Tuning a nanobody against an amidotransferase subunit

The starting design was a 124-residue nanobody (VHH), modelled with all three of its CDR loops against a largely helical surface. Its target was aspartyl/glutamyl-tRNA(Asn/Gln) amidotransferase subunit B from a Bacillota bacterium, possibly just one domain of it. Every structure and outcome described here was computed, not measured.

Target sequence: MLSEGGNPKDIASKLGYALINDDSEIVKFVNEVLDANPQSIVDFKGGKDRAFGFLVGQVMKASHGKVNPALTSKILMEELKRR

Starting nanobody: QVQLVESGGGLVQAGGSLKVSCAASGRTRFIFLMAWFRQAPGKEREFVSGIDDDGSTHYADSVKGRFTISRDNTKNTVSLQMDSLKPEDTAVYYCAAAIFYDDDIELLLIYAYWGQGTQVTVSS

Here is the predicted structure of the unmutated complex.
Amino acid sequence: MLSEGGNPKDIASKLGYALINDDSEIVKFVNEVLDANPQSIVDFKGGKDRAFGFLVGQVMKASHGKVNPALTSKILMEELKRR
Amino acid sequence: QVQLVESGGGLVQAGGSLKVSCAASGRTRFIFLMAWFRQAPGKEREFVSGIDDDGSTHYADSVKGRFTISRDNTKNTVSLQMDSLKPEDTAVYYCAAAIFYDDDIELLLIYAYWGQGTQVTVSS
Repeated sequence: MLSEGGNPKDIASKLGYALINDDSEIVKFVNEVLDANPQSIVDFKGGKDRAFGFLVGQVMKASHGKVNPALTSKILMEELKRR
Repeated sequence: QVQLVESGGGLVQAGGSLKVSCAASGRTRFIFLMAWFRQAPGKEREFVSGIDDDGSTHYADSVKGRFTISRDNTKNTVSLQMDSLKPEDTAVYYCAAAIFYDDDIELLLIYAYWGQGTQVTVSS
């Protein structure tokens, strides 16, 4: 549940103002996460769709919530295909 | 890429009912949570209701007992039935979809995909 009464700029800052949308920076986070989680790559390629969401979450955590999650999902899929 | 398109907004009298719908298209197989948020003028966007891929439903306290979320899996459509509407329910209603979850990340940041919103206006 969202907290009411917080900083009125939080959503704008986190969703649209400060997000990293640079593909090259996101690719770096993605590959760091993939290098650290080889079993998740195996699980995803074996058809376990939840492994994809786990990997996106790890990229979001590594970037401290600053990467664009939709773009991250796209880049993660592309990088998974290369492996 | 996931695209979300809301429909069903409009003007309704207090005490009335309205149903809003959200159609998801594209790479929808990784969506595990779909939700409705709303934003009134001058206020922060707030969670209204959500539905997990296992069918579990969640509601903000302010709408419990009045709003019902449902999903049609054959069409990737999520609907919010809004009954007993009040003027304070007036807002733009946004559909959102999540492909990951992490307790340490603020709720609004876990939703990767957002619709453009549909206006709901409740007159007194």

Numbering runs sequentially along each chain and follows no antibody scheme. In the binder's CDR1, F30 lay against target F44, D49, F52 and M77, R29 formed a salt bridge with target D49, R27 touched target M77, and F32 rested on target R50. In CDR2, D53 made a salt bridge with that same arginine. In CDR3, I99, F100 and I105 covered the target helix around V56, G57 and M60, while D102 paired with target K61. Further along the loop, L108 met target I11, and A112 and Y113 sat over the target's P69 and A70 patch.

The first step was F30→M + Y113→R, replacing the binder rings that lay on the target's F44 and F52 patch and on its A70. The modelled interaction got weaker, so the starting design remained the running best. The variant could not be placed reliably. Losing either aromatic surface might have been responsible, but the pair did not show which.

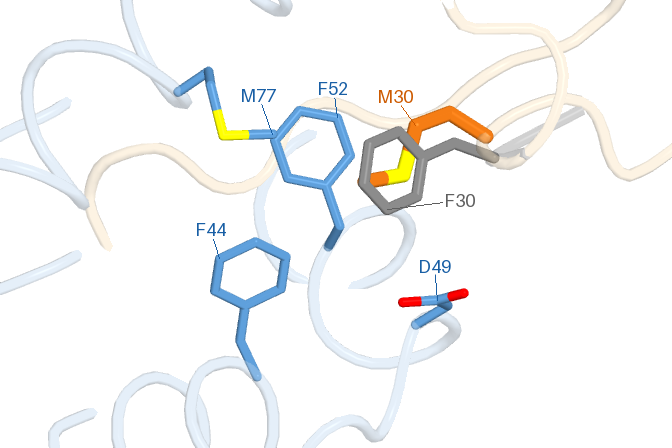
F30→M is overlaid on the earlier pose near target F44, D49, F52 and M77, with the old side chain gray, the new one orange and target residues blue. These views use one predicted model apiece and draw its polar contacts as dashes; the text counts only contacts that most of the models share.

Next came I99→V + L107→I in CDR3. Binder I99 had touched target V56, whereas L107 had no consistent partner. This was a predicted gain, and both changes were carried forward. V99 still met target V56, and the binder shifted its position. Valine is one carbon smaller than isoleucine and may have let the loop settle better against the helix, although I107 could also have acted through the loop's shape.

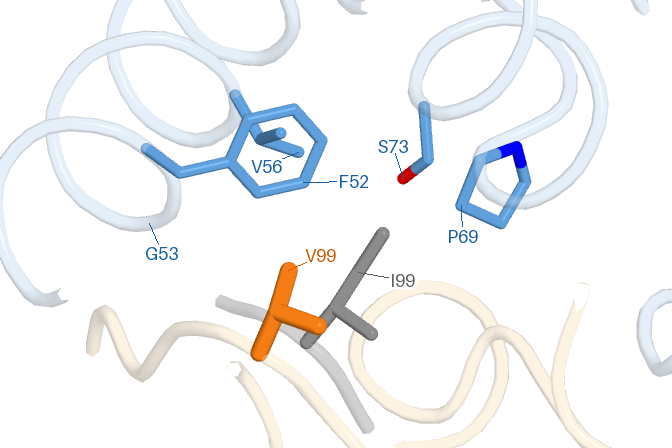
I99→V is shown with target F52, G53, V56, P69 and S73.

D53→W replaced the CDR2 aspartate that formed a salt bridge with target R50. The result was a large predicted loss, and the change was dropped. No dependable binding arrangement emerged. Tryptophan is bulky and uncharged, so the lost charge pairing, crowding or both were plausible causes.

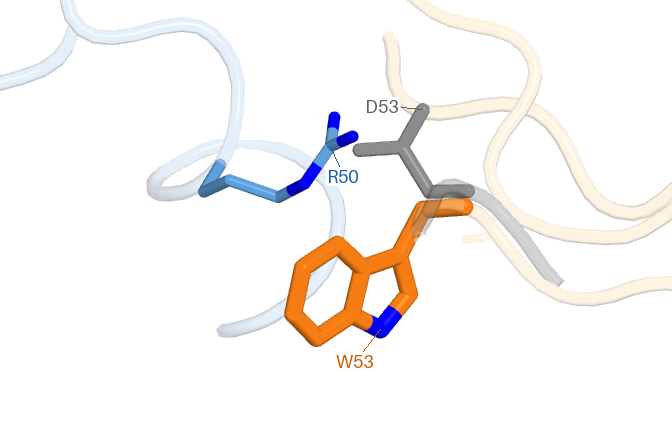
D53→W is overlaid on the earlier pose beside target R50.

F32→T + Y113→W altered two binder rings, the first resting on target R50 and the second on target A70. The modelled interaction got stronger, making this the running best. T32 had no lasting contact with the target, while W113 kept target A70 and also reached S73. The broader indole ring probably covered these small helix residues more fully, though its contribution could not be separated from that of T32.

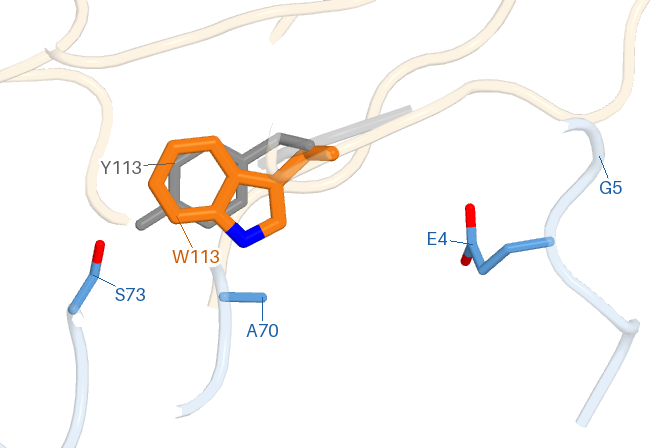
Y113→W is shown with target E4, G5, A70 and S73.

The following step combined F100→K + L109→I. In the running best, binder F100 lay across target G53, V56, G57 and M60, and L109 touched target I11, A12 and Y17. A predicted loss followed, and neither change was kept. The binder took up a different orientation, with I109 on target G6 and K100 near the similarly positive target R50. Glycines leave a flat stretch on a helix where a ring can lie close, and a flexible, charged lysine was probably a poor substitute there.

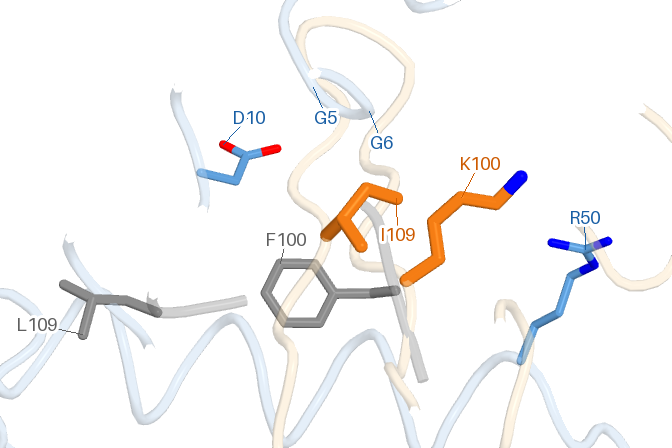
L109→I and F100→K are shown near target G5, G6, D10 and R50, with the old binder overlaid on the new pose.

D102→Y + Y111→D removed an acid from one CDR3 position and added one at another. Binder D102 had formed the salt bridge with target K61, and Y111 had only grazed target P8 and P69. The modelled interaction became much weaker, so the pair was discarded. With no trustworthy placement to inspect, the likely suspects were the missing salt bridge and a new charge beside nonpolar prolines.

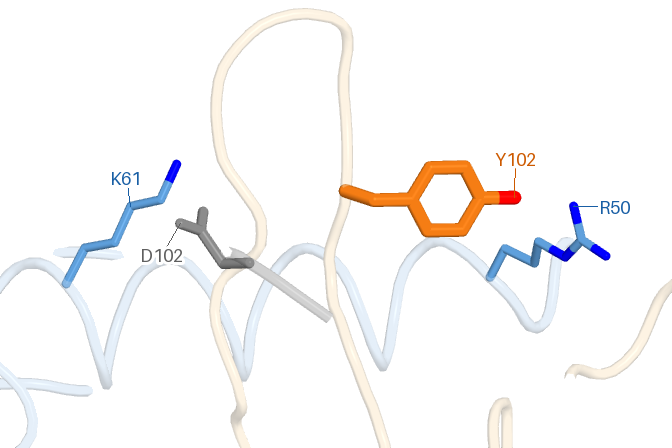
D102→Y is overlaid on the earlier pose with target R50 and K61.

E106→Y changed a CDR3 glutamate that leaned on target L15. It brought a large predicted loss and was set aside. Tyrosine might seem the more natural neighbour for a leucine, yet Y106 found no stable contact. The binder shifted, V99 left target G53, and D102 lost both its packing and its salt bridge with target K61. Much of the cost therefore seemed to arise elsewhere along the loop.

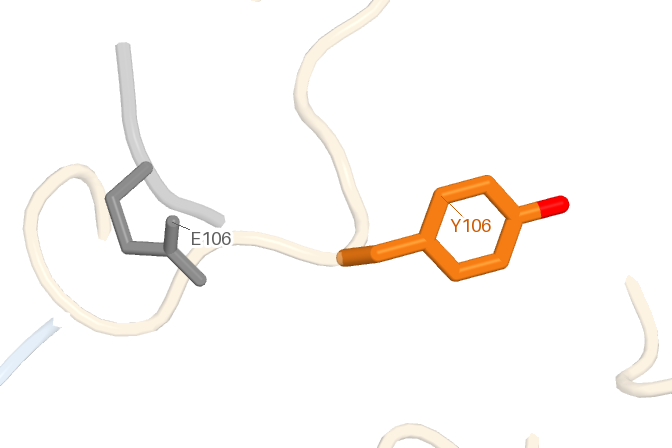
E106→Y is shown with the old binder overlaid on the new pose and no target residue near enough to draw.

R29→N + F100→S replaced the binder's salt bridge partner for target D49 and its ring on the target helix from G53 to M60. The modelled interaction weakened sharply, leaving the running best unchanged. The prediction did not settle on an arrangement. Asparagine lacks arginine's charge and serine offers little nonpolar surface, so either change could have done the damage.

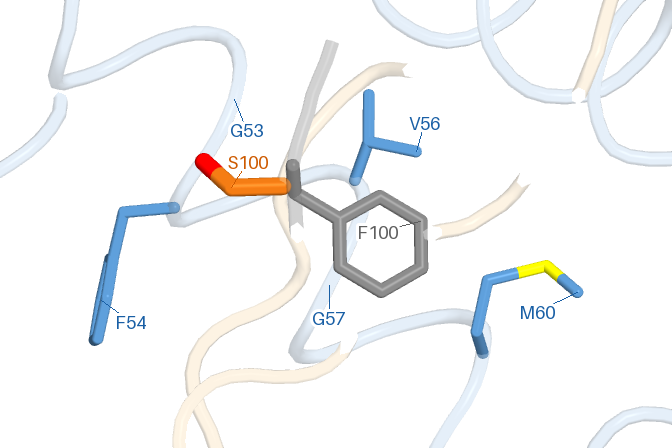
F100→S is overlaid on the earlier pose with target G53, F54, V56, G57 and M60.

Then came F30→R + D54→E. Binder F30 had nestled among target F44, D49, F52 and M77, while D54 in CDR2 only brushed target R50. The predicted loss was large, and both were dropped. The binder's position was now uncertain. A charged arginine in a mostly hydrophobic patch seemed a likelier problem than a slightly longer acid at the edge, but neither was tested alone.

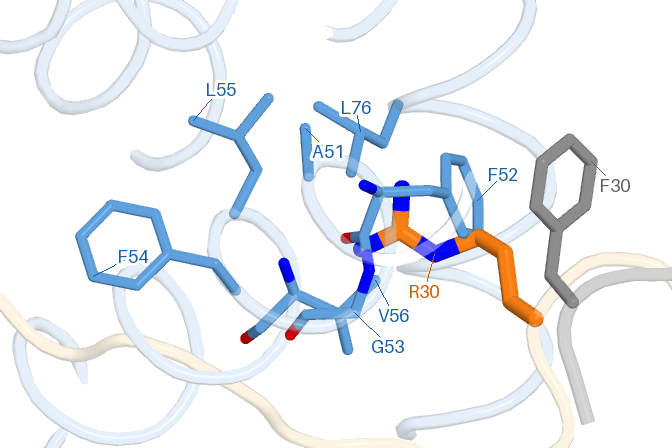
F30→R is overlaid on the earlier pose near target residues including F52, G53, V56 and L76.

F30→W + D53→Y enlarged the binder ring in that same patch and replaced the aspartate paired with target R50. The modelled interaction got weaker, and the pair was not retained. W30 kept the same target neighbours as phenylalanine, Y53 lay against target R50 without a salt bridge, and binder Q1 picked up target K74. The patch could apparently accommodate another aromatic residue. Losing the charge at binder position 53 would fit both this result and D53→W, though W30 may have had a cost too.

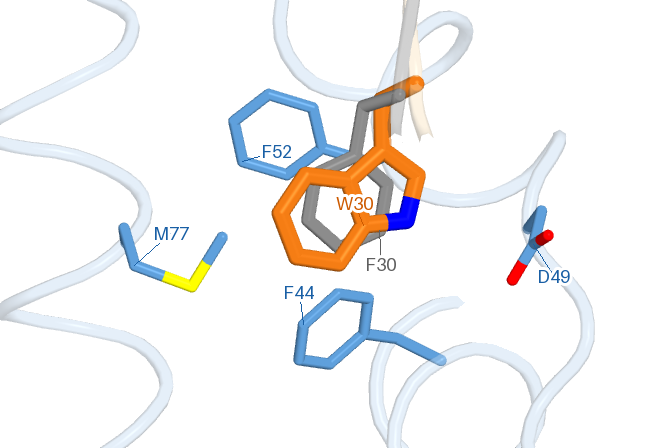
F30→W is shown with target F44, D49, F52 and M77.

F30→S, on its own, put a small polar residue where the binder ring had met target F44, D49, F52 and M77. A large predicted loss ruled it out, and no convincing complex was obtained. Because nothing else changed, this was the clearest evidence that position 30 mattered, probably because its side chain had to cover the hydrophobic patch.

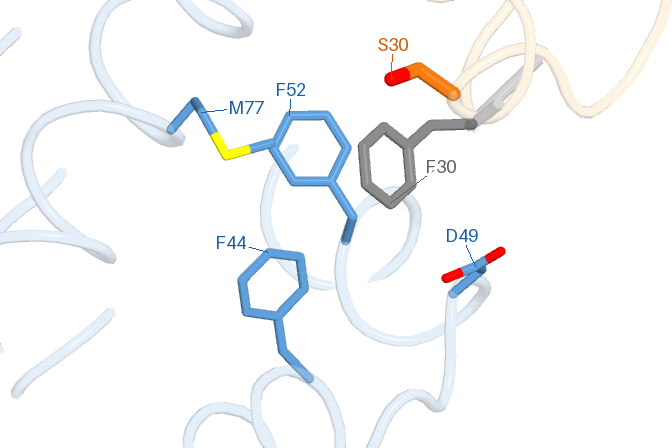
F30→S is overlaid on the earlier pose with target F44, D49, F52 and M77.

F100→K was then tried alone, removing the binder ring from target G53, V56, G57 and M60. The modelled interaction got far weaker, so phenylalanine stayed. The binder sat differently, with K100 only skimming target G53 and F54. This supported the idea that the flat helix face preferred a nonpolar ring. The contacts did not explain why the loss had been milder alongside L109→I.

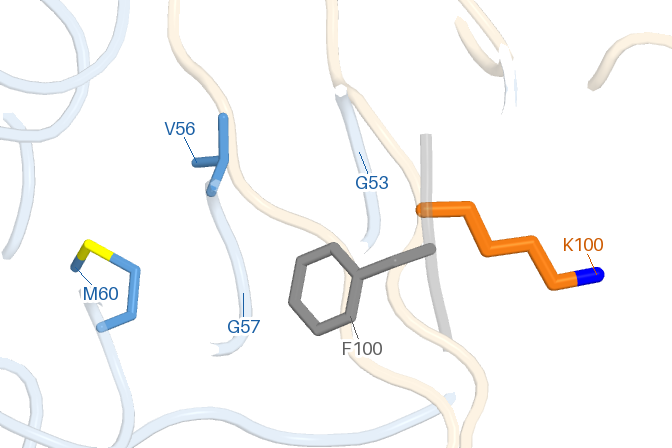
F100→K is shown with target G53, V56, G57 and M60.

D102→S + L109→I replaced the binder acid paired with target K61 and the leucine touching target I11, A12 and Y17. This gave a large predicted loss, and the running best stood. The variant had no reliable placement. Serine could not preserve the salt bridge, which echoed the step containing D102→Y, but each of those steps included a second change that might have shared the blame.

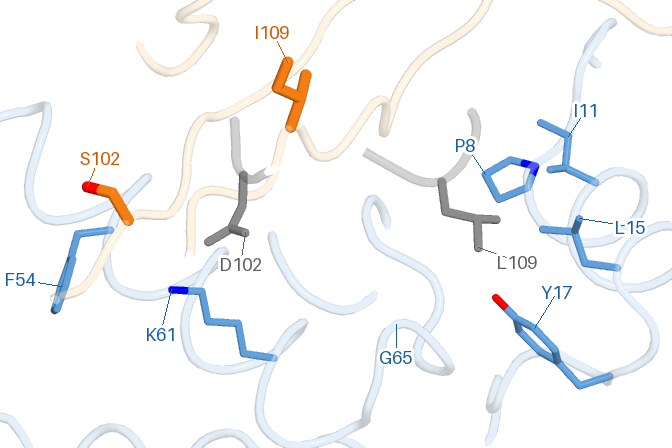
L109→I and D102→S are overlaid on the earlier pose near target residues including I11, L15, Y17 and K61.

L109→M put an unbranched side chain in place of the binder leucine on target I11, A12 and Y17. The modelled interaction got stronger, and this became the running best. M109 now lay against target L19, and binder I105 gained a contact with target K61. Methionine is still hydrophobic but longer and more flexible, which may have let it reach a new partner while the nearby loop adjusted.

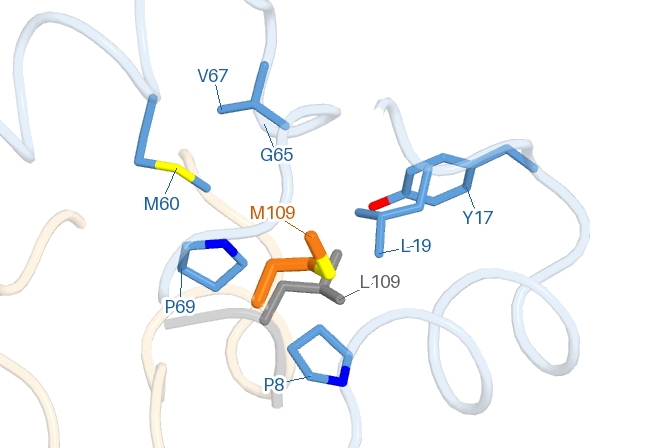
L109→M is shown with target P8, Y17, L19, M60, G65, V67 and P69.

W113→L exchanged the binder's indole on target A70 and S73 for a smaller aliphatic group. The predicted loss was large, so tryptophan was retained. The complex could no longer be modelled with confidence. Since tyrosine and tryptophan had both made contact here, the site seemed to need a broad ring, and hydrophobicity alone was apparently not enough.

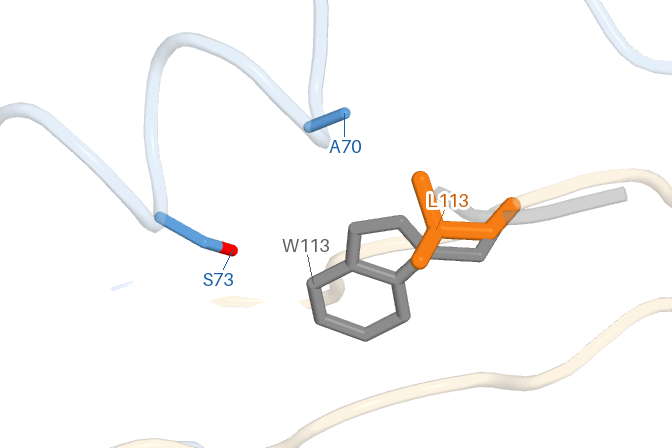
W113→L is overlaid on the earlier pose with target A70 and S73.

V99→L + I105→L involved two CDR3 residues, the first touching target G53 and V56 and the second target M60 and K61. The modelled interaction became much weaker, and both changes were rejected. The binder shifted, leaving L99 with only target V56 and L105 with only target K61. Binder W113 also lost target S73. Binder R27 moved away from the like charge of target K81, evidently without making up the difference. Valine and isoleucine branch next to the backbone while leucine branches further out, so shape probably mattered at one or both positions.

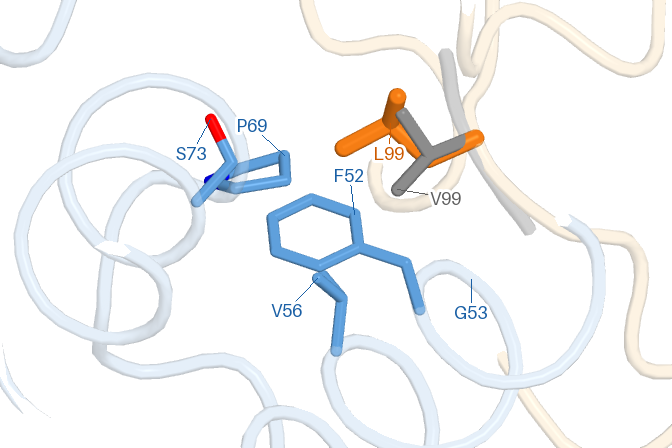
V99→L is shown with target F52, G53, V56, P69 and S73.

M109→V shortened the binder side chain that reached target L19. It produced a large predicted loss and was not adopted. No clear binding position remained. Valine was probably too short to reach the same surface, consistent with methionine having been favored over leucine.

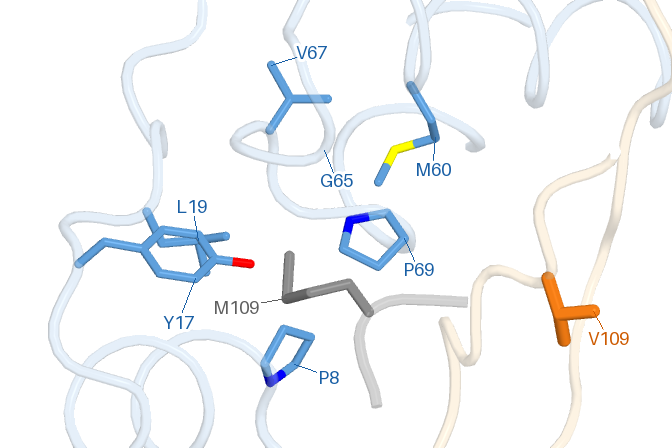
M109→V is overlaid on the earlier pose near target residues including Y17, L19, M60 and V67.

F100→Q + L108→Y replaced the binder ring on target G53, V56, G57 and M60 and the leucine on target I11. The modelled interaction got far weaker, and neither change was carried forward. The placement was too uncertain to read contacts from. A polar residue at position 100 fitted the earlier losses with lysine and serine, although the larger Y108 might also have contributed.

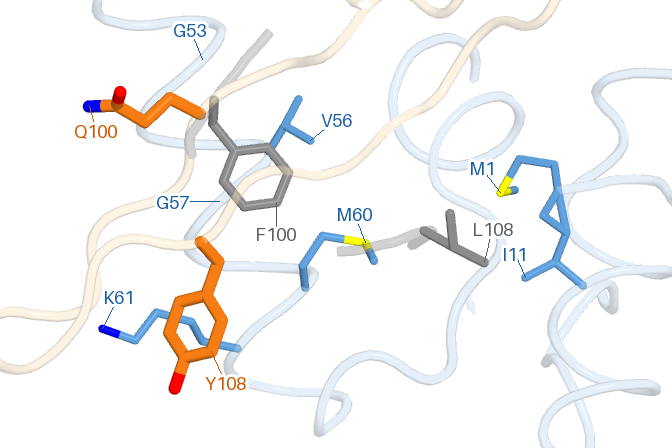
F100→Q and L108→Y are overlaid on the earlier pose near target residues including I11, G53, V56, G57 and M60.

The best design overall carried F32→T + I99→V + L107→I + L109→M + Y113→W. Together these gave a large predicted gain over the start, with an interface modelled at moderate confidence.

Final nanobody: QVQLVESGGGLVQAGGSLKVSCAASGRTRFITLMAWFRQAPGKEREFVSGIDDDGSTHYADSVKGRFTISRDNTKNTVSLQMDSLKPEDTAVYYCAAAVFYDDDIEILMIYAWWGQGTQVTVSS

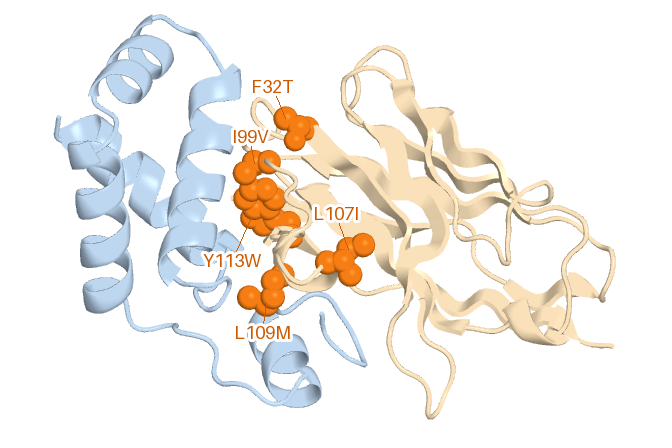
The whole final complex is shown with the target pale blue, the binder pale orange and the side chains that differ from the start as orange spheres.

For this target, the predictions favored aromatic residues at three binder positions: F30 on the target patch of F44, F52 and M77, F100 on the target helix face around G53 and G57, and W113 over target A70 and S73. Around those rings they favored nonpolar side chains of particular shapes, with compact V99 at target V56, I105 at target M60 and K61, and the long, flexible M109 at target L19. Target I11 was covered by binder L108 and by framework residues R45 and W114, and R45 also hydrogen bonded to the backbone of target G5, although the framework was never varied.

The predictions also favored keeping binder R29 opposite target D49 and binder D102 opposite target K61, with the caveat that both were changed only in pairs. Binder D53 and E106 were best left acidic rather than made aromatic, even though the D53 salt bridge was not among the final model's contacts. The things to avoid, as modelled, were polar or charged residues at binder positions 30 and 100, leucine in place of the ring at 113, a short side chain at 109, and the assumption that valine, isoleucine and leucine could freely stand in for one another.